The starting design is a 122-residue nanobody that sits with its CDR2, CDR3 and adjoining framework against a ModE molybdate transport repressor domain-containing protein from Eubacteriales. All structures and changes in binding described here come from computation, not experiment.

Target sequence: MDYQIRVKLKQEQIFFGPGVARLLRGIEHTGSLQAAAAEMGMSYSKAWRILHTAERELGFLLVHRRAGGNGGGSSQMTDQGQAFLERYERFEREVNAVAERLFADCFDGFSGPPDLKKPETGSTDSP

Starting nanobody: EVQLVESGGGLVQPGGSLRLSCAASGFTFSSYMMGWFRQAPGQEREFVALIMVSPSDTDYEDSAKGRFTISRDNAKNTVYLQMNSLKPEDTGVYFCAAALQGGSSFRGFDYWGQGTQVTVSS

Backbone model:
Amino acid sequence: MDYQIRVKLKQEQIFFGPGVARLLRGIEHTGSLQAAAAEMGMSYSKAWRILHTAERELGFLLVHRRAGGNGGGSSQMTDQGQAFLERYERFEREVNAVAERLFADCFDGFSGPPDLKKPETGSTDSP
Amino acid sequence: EVQLVESGGGLVQPGGSLRLSCAASGFTFSSYMMGWFRQAPGQEREFVALIMVSPSDTDYEDSAKGRFTISRDNAKNTVYLQMNSLKPEDTGVYFCAAALQGGSSFRGFDYWGQGTQVTVSS
């Protein structure tokens, strides 16, 4: 048995979380919102709206486009975007560190659910 | 001169339907992503729906999912919002907006229409 936590930031609405953080790191890696969204299996419209919502809630840009790069314009994180992402990633790490300790303590001595990876016959093919 | 002209608003009972249209002129419509926003009295303007240059690439605010459908017709330079199962909370002025896809900013839309009133009341 294991656990999962997703740390999300909100004001009037949720505007930042693990998905936004991955999208920003993807933009840093690829230089493109469309490519970063594709790496995550996310539509371009969804990625655009996620950034638009986050920037609107924050009151500053996370990403800007640079004119004149190879193949046209490129996208990169702003200094404020990088700084905010680093704060979020630290918060996420600290939350997970505490949760790991608490999970071990709270479930100490619990046997856990049965292992579901033991199929009986050969009809276990995945698509 | 760029123009976005909304139409199709009106008074409707809860559970009813309306179809909004936004006729665009003065720019290359097929290069622009289009959106619908709404504003209730005393409230900030809020996102409703977005359609990219590719008509199949759409996104919606949570309360609109399953009830509203955004679509576009590039031959008519028009974007639509089909609104079904309308609720009193959907009441407001609905604005059409346009932004060049692949532009320099994610912060907003370049052009806005004048708005069309939608009132959902029993």
């Amino acid at each position: 048995m294991d656990y999962q936590i997703r740390v999300k930031l909100k004001q009037e609405q949720i505007f930042f979380g693990p998905g936004v953080a991955r999208l920003l790191r993807g933009i840093e890696h690829t230089g493109s919102l469309q490519a970063a969204a594709a790496e995550m299996g996310m539509s371009y419209s969804k990625a655009w709206r996620i950034l638009h919502t986050a920037e609107r809630e924050l009151g500053f840009l996370l990403v800007h486009r640079r004119a004149g790069g190879n193949g046209g314009g490129s996208s990169q994180m702003t200094d404020q975007g990088q700084a905010f992402l680093e704060r979020y990633e630290r918060f996420e790490r600290e939350v997970n560190a505490v949760a790991e300790r608490l999970f071990a303590d709270c479930f100490d001595g619990f046997s856990g659910p049965p292992d579901l990876k033991k199929p009986e016959t050969g009809s276990t093919d995945s698509p | 001169e760029v123009q976005l002209v909304e139409s199709g608003g009106g008074l409707v009972q809860p559970g009813g339907s309306l179809r909004l249209s936004c006729a665009a002129s003065g720019f290359t419509f097929s290069s622009y992503m289009m959106g619908w926003f709404r504003q209730a009295p005393g409230q900030e303007r809020e996102f409703v729906a977005l359609i990219m240059v590719s008509p199949s690439d759409t996104d919606y605010e949570d309360s609109a999912k399953g009830r509203f459908t955004i679509s576009r017709d590039n031959a008519k330079n028009t974007v639509y919002l089909q609104m079904n199962s309308l609720k009193p909370e959907d009441t407001g002025v609905y604005f059409c907006a346009a932004a060049l896809q692949g532009g320099s900013s994610f912060r907003g839309f370049d052009y806005w229409g004048q708005g069309t009133q939608v009132t959902v009341s029993s």

Numbering runs sequentially along each chain rather than by an antibody scheme. The binder's CDR2 gathers around target S45, its M33 and F109 rest on target W48, and its CDR3 reaches toward target L33 and V63. Binder E44 and D59 form salt bridges with target R56 and R49, respectively.

The first mutant carries G102→Q and F106→V in CDR3. G102 only grazes target Y44 and R65, whereas F106 lies against target L33, W48, L51, E55, V63 and R65. The mutant ranks about level with the start, which remains the parent sequence. In a shifted pose, V106 keeps target L33, L51 and V63, and Q102 meets target G71 and G72, so gains may offset losses.

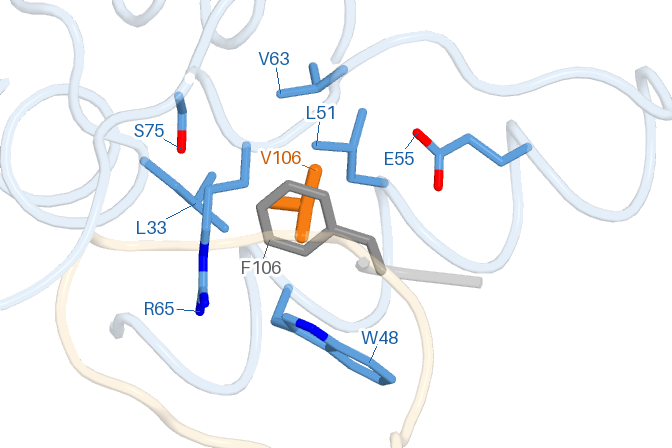
F106→V near target L33, W48, L51 and V63, with the old side chain gray, the new one orange and target residues blue. Each close-up shows one of several predicted models, with close polar atoms joined by dashes; the discussion ignores those that don't recur across predictions.

D57→T and G103→E alter a CDR2 aspartate that hydrogen-bonds to target S45 and a CDR3 glycine whose backbone bonds to target R65. This pair ranks far lower than the parent sequence. No reliable pose emerges, perhaps because threonine cannot replace the carboxylate or because the loop needs glycine's flexibility.

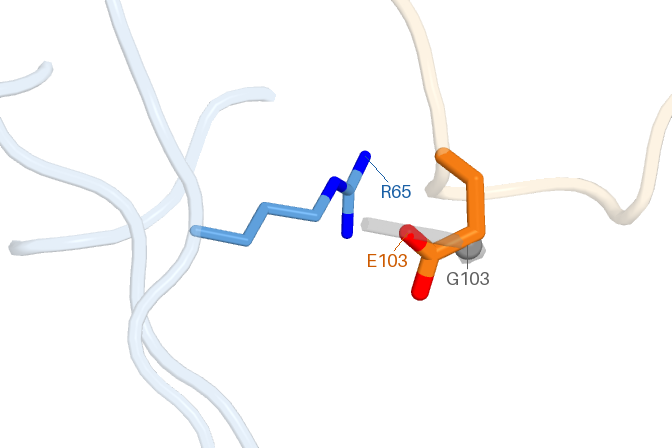
G103→E beside target R65, overlaid on the parent pose.

M33→L in CDR1 and M52→H in CDR2 replace methionines, the former touching target W48 and the latter target Y44 and S45. The result is far inferior by the score. Its placement is uncertain, but branched or ring-shaped side chains may fit here less readily than flexible methionine.

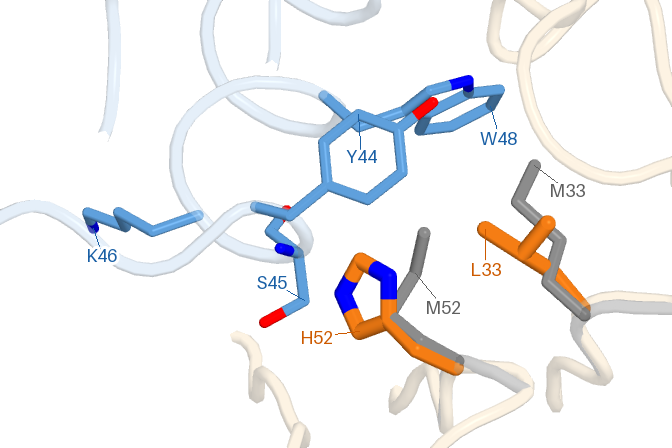
M33→L and M52→H near target Y44, S45 and W48, overlaid on the parent pose.

L50→N and D57→K both change CDR2 residues in contact with target S45. In silico, the mutant underperforms by a wide margin and cannot be placed with confidence. Either a polar amide at a packing position or the charge reversal could be responsible.

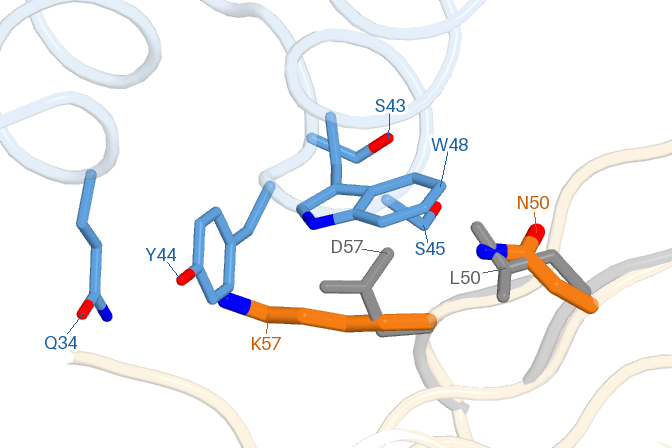
L50→N and D57→K around target S43, Y44, S45 and W48, overlaid on the parent pose.

L50→N, again at the contact with target S45, is next paired with R107→K in CDR3, where arginine touches target L61 and bonds through its backbone to target H52. This mutant ranks far lower, with no dependable pose. Since lysine preserves the charge, losing the hydrophobic leucine seems the likelier cause.

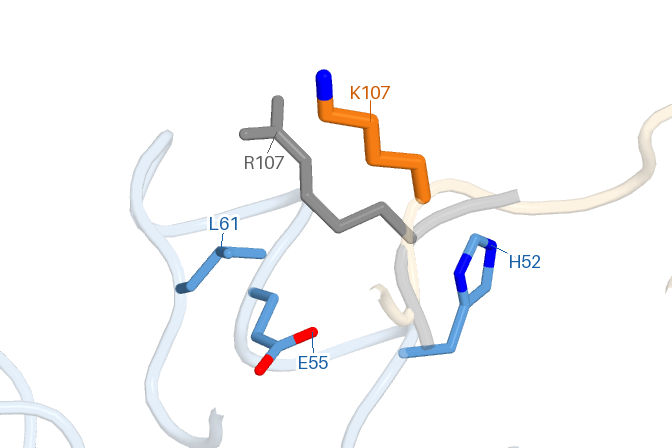
R107→K with target H52, E55 and L61.

D57→L and S104→E replace the aspartate bonded to target S45 and a CDR3 serine that brushes target R65. By the score, the pair is greatly inferior. The binding geometry is unresolved, though leucine's inability to make side-chain hydrogen bonds offers a plausible reason.

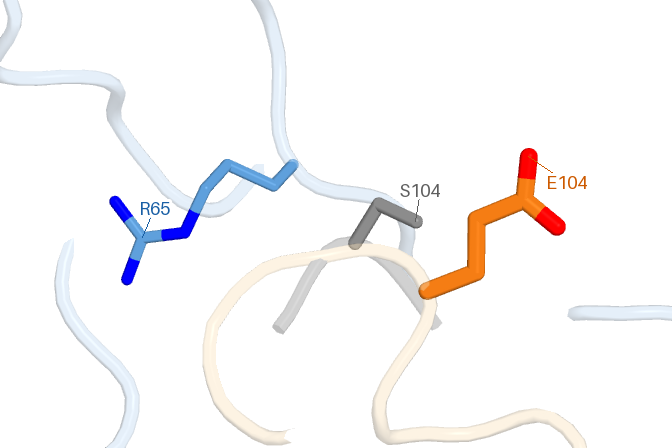
S104→E beside target R65.

M52→A and R107→G trim the methionine lying on target Y44 and S45 and the arginine contacting target H52 and L61. The mutant ranks higher and becomes the parent sequence. A52 makes a backbone hydrogen bond to target S45, while G107 scarcely reaches target H52. Binder M33 and D57 gain contacts with target Y44, and binder L50 with target W48, although binder T58 loses its bond to target S45. Less bulk may let CDR2 settle more snugly, but neither edit can be credited alone.

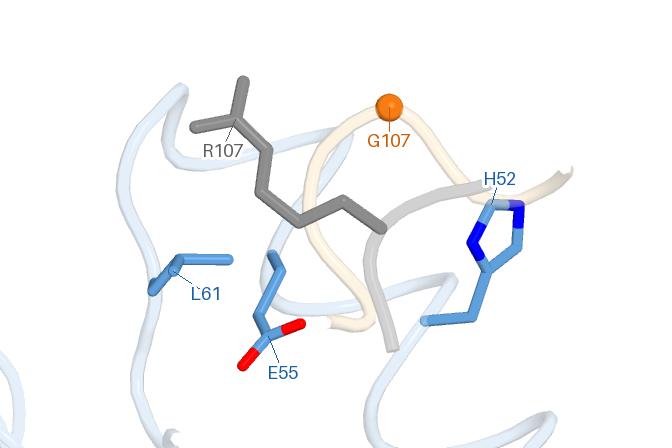
R107→G with target H52, E55 and L61.

On this background, L50→T and D57→H change the leucine resting on target S45 and W48 and the aspartate bonded to target Y44 and S45. The mutant underperforms heavily in silico and has no trustworthy pose. Threonine may weaken the nonpolar contact, and histidine probably mimics a compact carboxylate poorly.

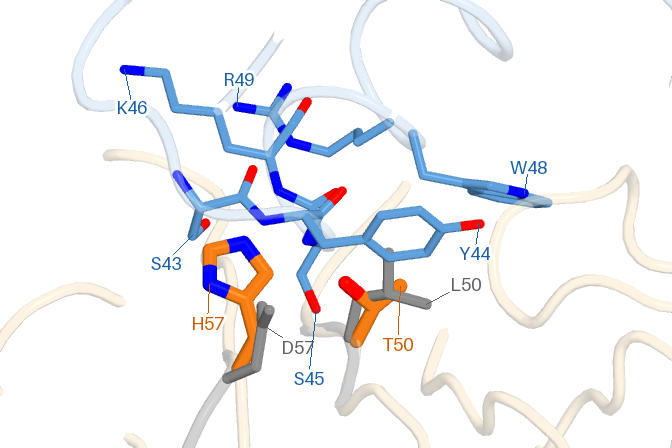
L50→T and D57→H near target Y44, S45 and W48, overlaid on the parent pose.

D57→Y and G107→M enlarge that same aspartate and the glycine skimming target H52. Together they rank far below the parent sequence. The complex is not modelled reliably, but tyrosine could crowd the target backbone where aspartate fits.

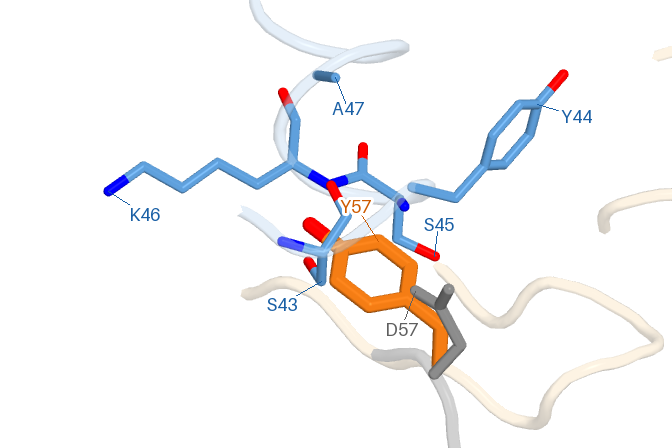
D57→Y near target S43, Y44 and S45, overlaid on the parent pose.

F106→L and G107→L place adjacent leucines in CDR3. In the parent sequence, F106 now lies on target G59, F60 and L61, and G107 hardly meets target H52. The mutant is superior by the score, and both edits are carried forward. The pose shifts, with L106 against target L33, V63, H64 and S75. L107 nestles against target W48, L51 and V63 and makes a backbone hydrogen bond to that tryptophan, which binder F47 now also touches. The leucines appear to cover this hydrophobic patch better than phenylalanine and glycine do.

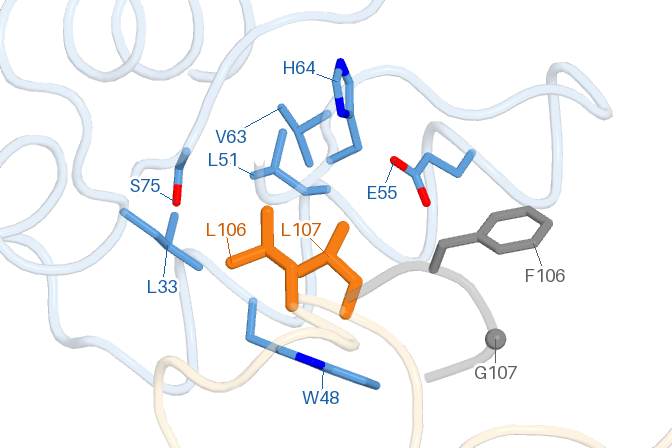
F106→L and G107→L among target L33, W48, L51 and V63, with the old binder overlaid on the new pose.

L50→V shortens the side chain touching target S45 and W48, while D57→T removes a carboxylate that now bonds with target S43, Y44 and S45. The mutant ranks far lower and yields no convincing pose. Disruption of that polar network is a likely cause, although the edits are not separated here.

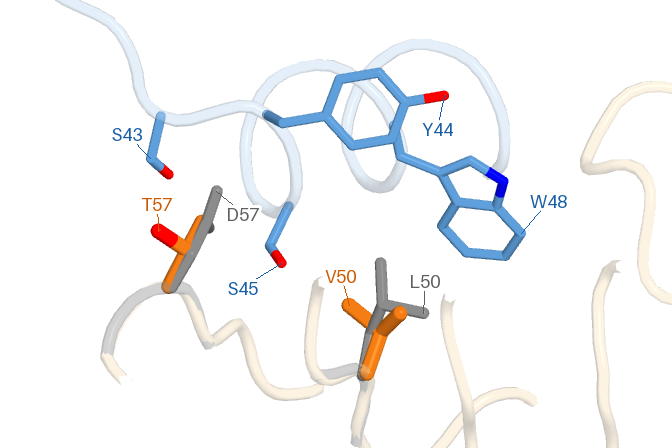
L50→V and D57→T near target S43, Y44, S45 and W48, overlaid on the parent pose.

D57→E lengthens the acid in that network, and L106→W enlarges the leucine beside target L33 and V63. The combination is far inferior by the score. E57 retains backbone-mediated bonds with target Y44 and S45 but loses the side-chain bonds to target S43 and S45. W106 lies on target W48 and H64, and neither it nor binder L107 reaches target V63. Both replacements may be too large for their sites.

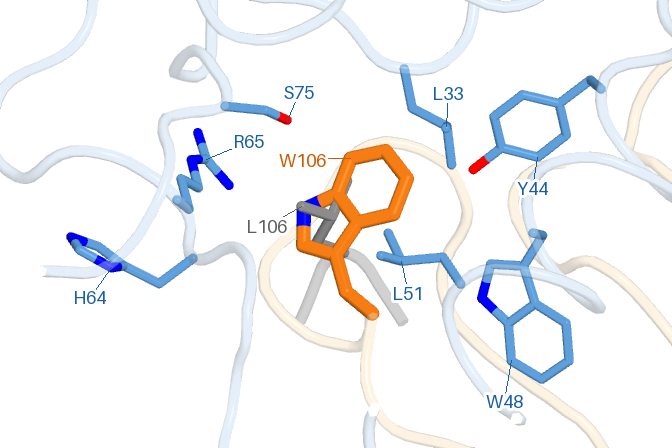
L106→W among target L33, W48, L51 and H64.

L50→V, at the contact with target S45 and W48, is now combined with A99→K, at a CDR3 position with no stable target contact. This mutant outperforms the parent sequence in silico and replaces it. V50 keeps leucine's partners, while K99 hydrogen-bonds to target Y44 and lies along target W48. Lysine's long nonpolar stem and polar tip plausibly suit these aromatics, though its contribution is not isolated. Valine's acceptability here also points to D57→T as the problem in the earlier pairing.

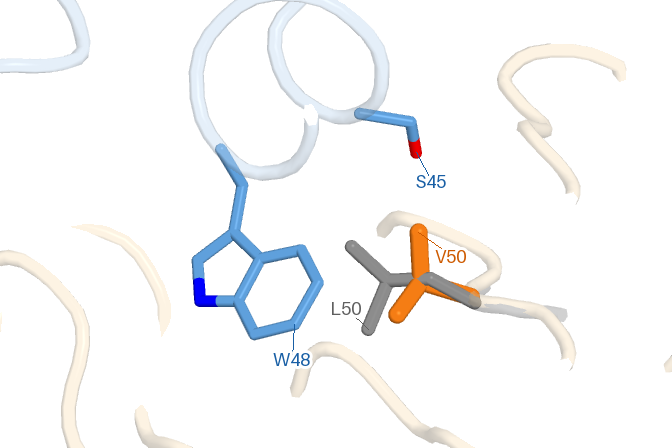
L50→V with target S45 and W48.

A52→I and S105→W add bulk to the alanine contacting target Y44 and S45 and to a CDR3 serine bonded to the backbone of target R65. The mutant ranks much lower, and its pose is undetermined. Branched isoleucine may crowd CDR2, or the loss of serine's hydroxyl may loosen CDR3.

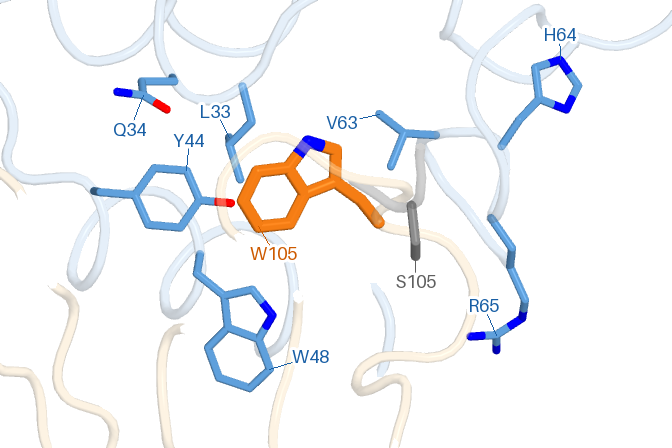
S105→W near target V63, H64 and R65, overlaid on the parent pose.

D57→N neutralizes the aspartate bonded to target S43, Y44 and S45, and S104→R replaces a serine in faint contact with target A67. In silico, the pair underperforms severely, without a credible pose. Asparagine is close to aspartate in size, so the carboxylate itself may matter, though the arginine could also contribute.

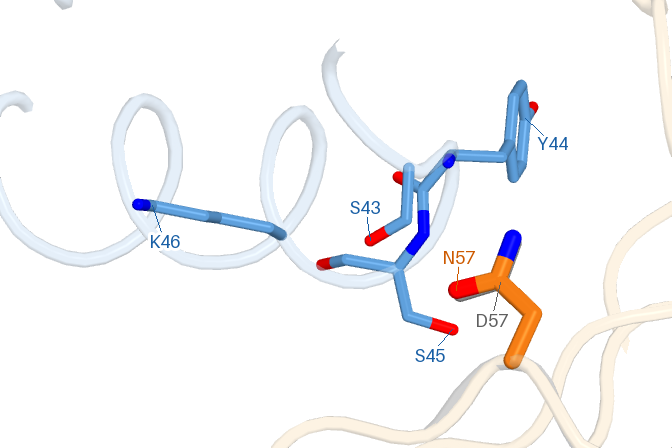
D57→N near target S43, Y44 and S45, overlaid on the parent pose.

The best design overall carries L50→V, M52→A, A99→K, F106→L and R107→L, the last by way of glycine. It ranks far higher than the start, and its interface is predicted with confidence.

Final nanobody: EVQLVESGGGLVQPGGSLRLSCAASGFTFSSYMMGWFRQAPGQEREFVAVIAVSPSDTDYEDSAKGRFTISRDNAKNTVYLQMNSLKPEDTGVYFCAAKLQGGSSLLGFDYWGQGTQVTVSS

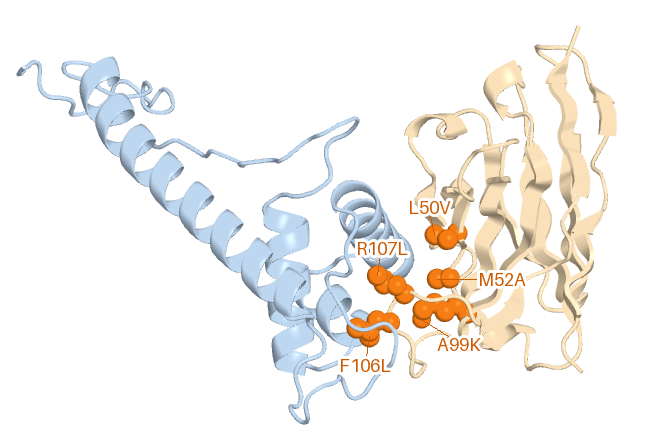
The final complex, with the target pale blue, the binder pale orange and side chains that differ from the start as orange spheres.

Against this target, the predictions favor aspartate at binder position 57, bonded to target S43, Y44 and S45, supported by nonpolar valine or leucine at binder position 50 and a small alanine at 52. They favor surrounding target W48 with binder M33, F37, F47 and F109, together with a lysine at 99 that also bonds to target Y44. Medium-sized aliphatic side chains at binder positions 106 and 107 suit the patch formed by target L33, W48, L51 and V63. Binder S105 supplies a hydrogen bond, and binder E44 and D59 keep their salt bridges.

The predictions argue most consistently against replacing binder D57: every such mutant ranks far lower, even with glutamate or asparagine, although each also carries a second edit. With the same caveat, they disfavor polar residues at binder position 50, histidine or isoleucine at 52, charged residues at 103 or 104, and tryptophan at 105 or 106.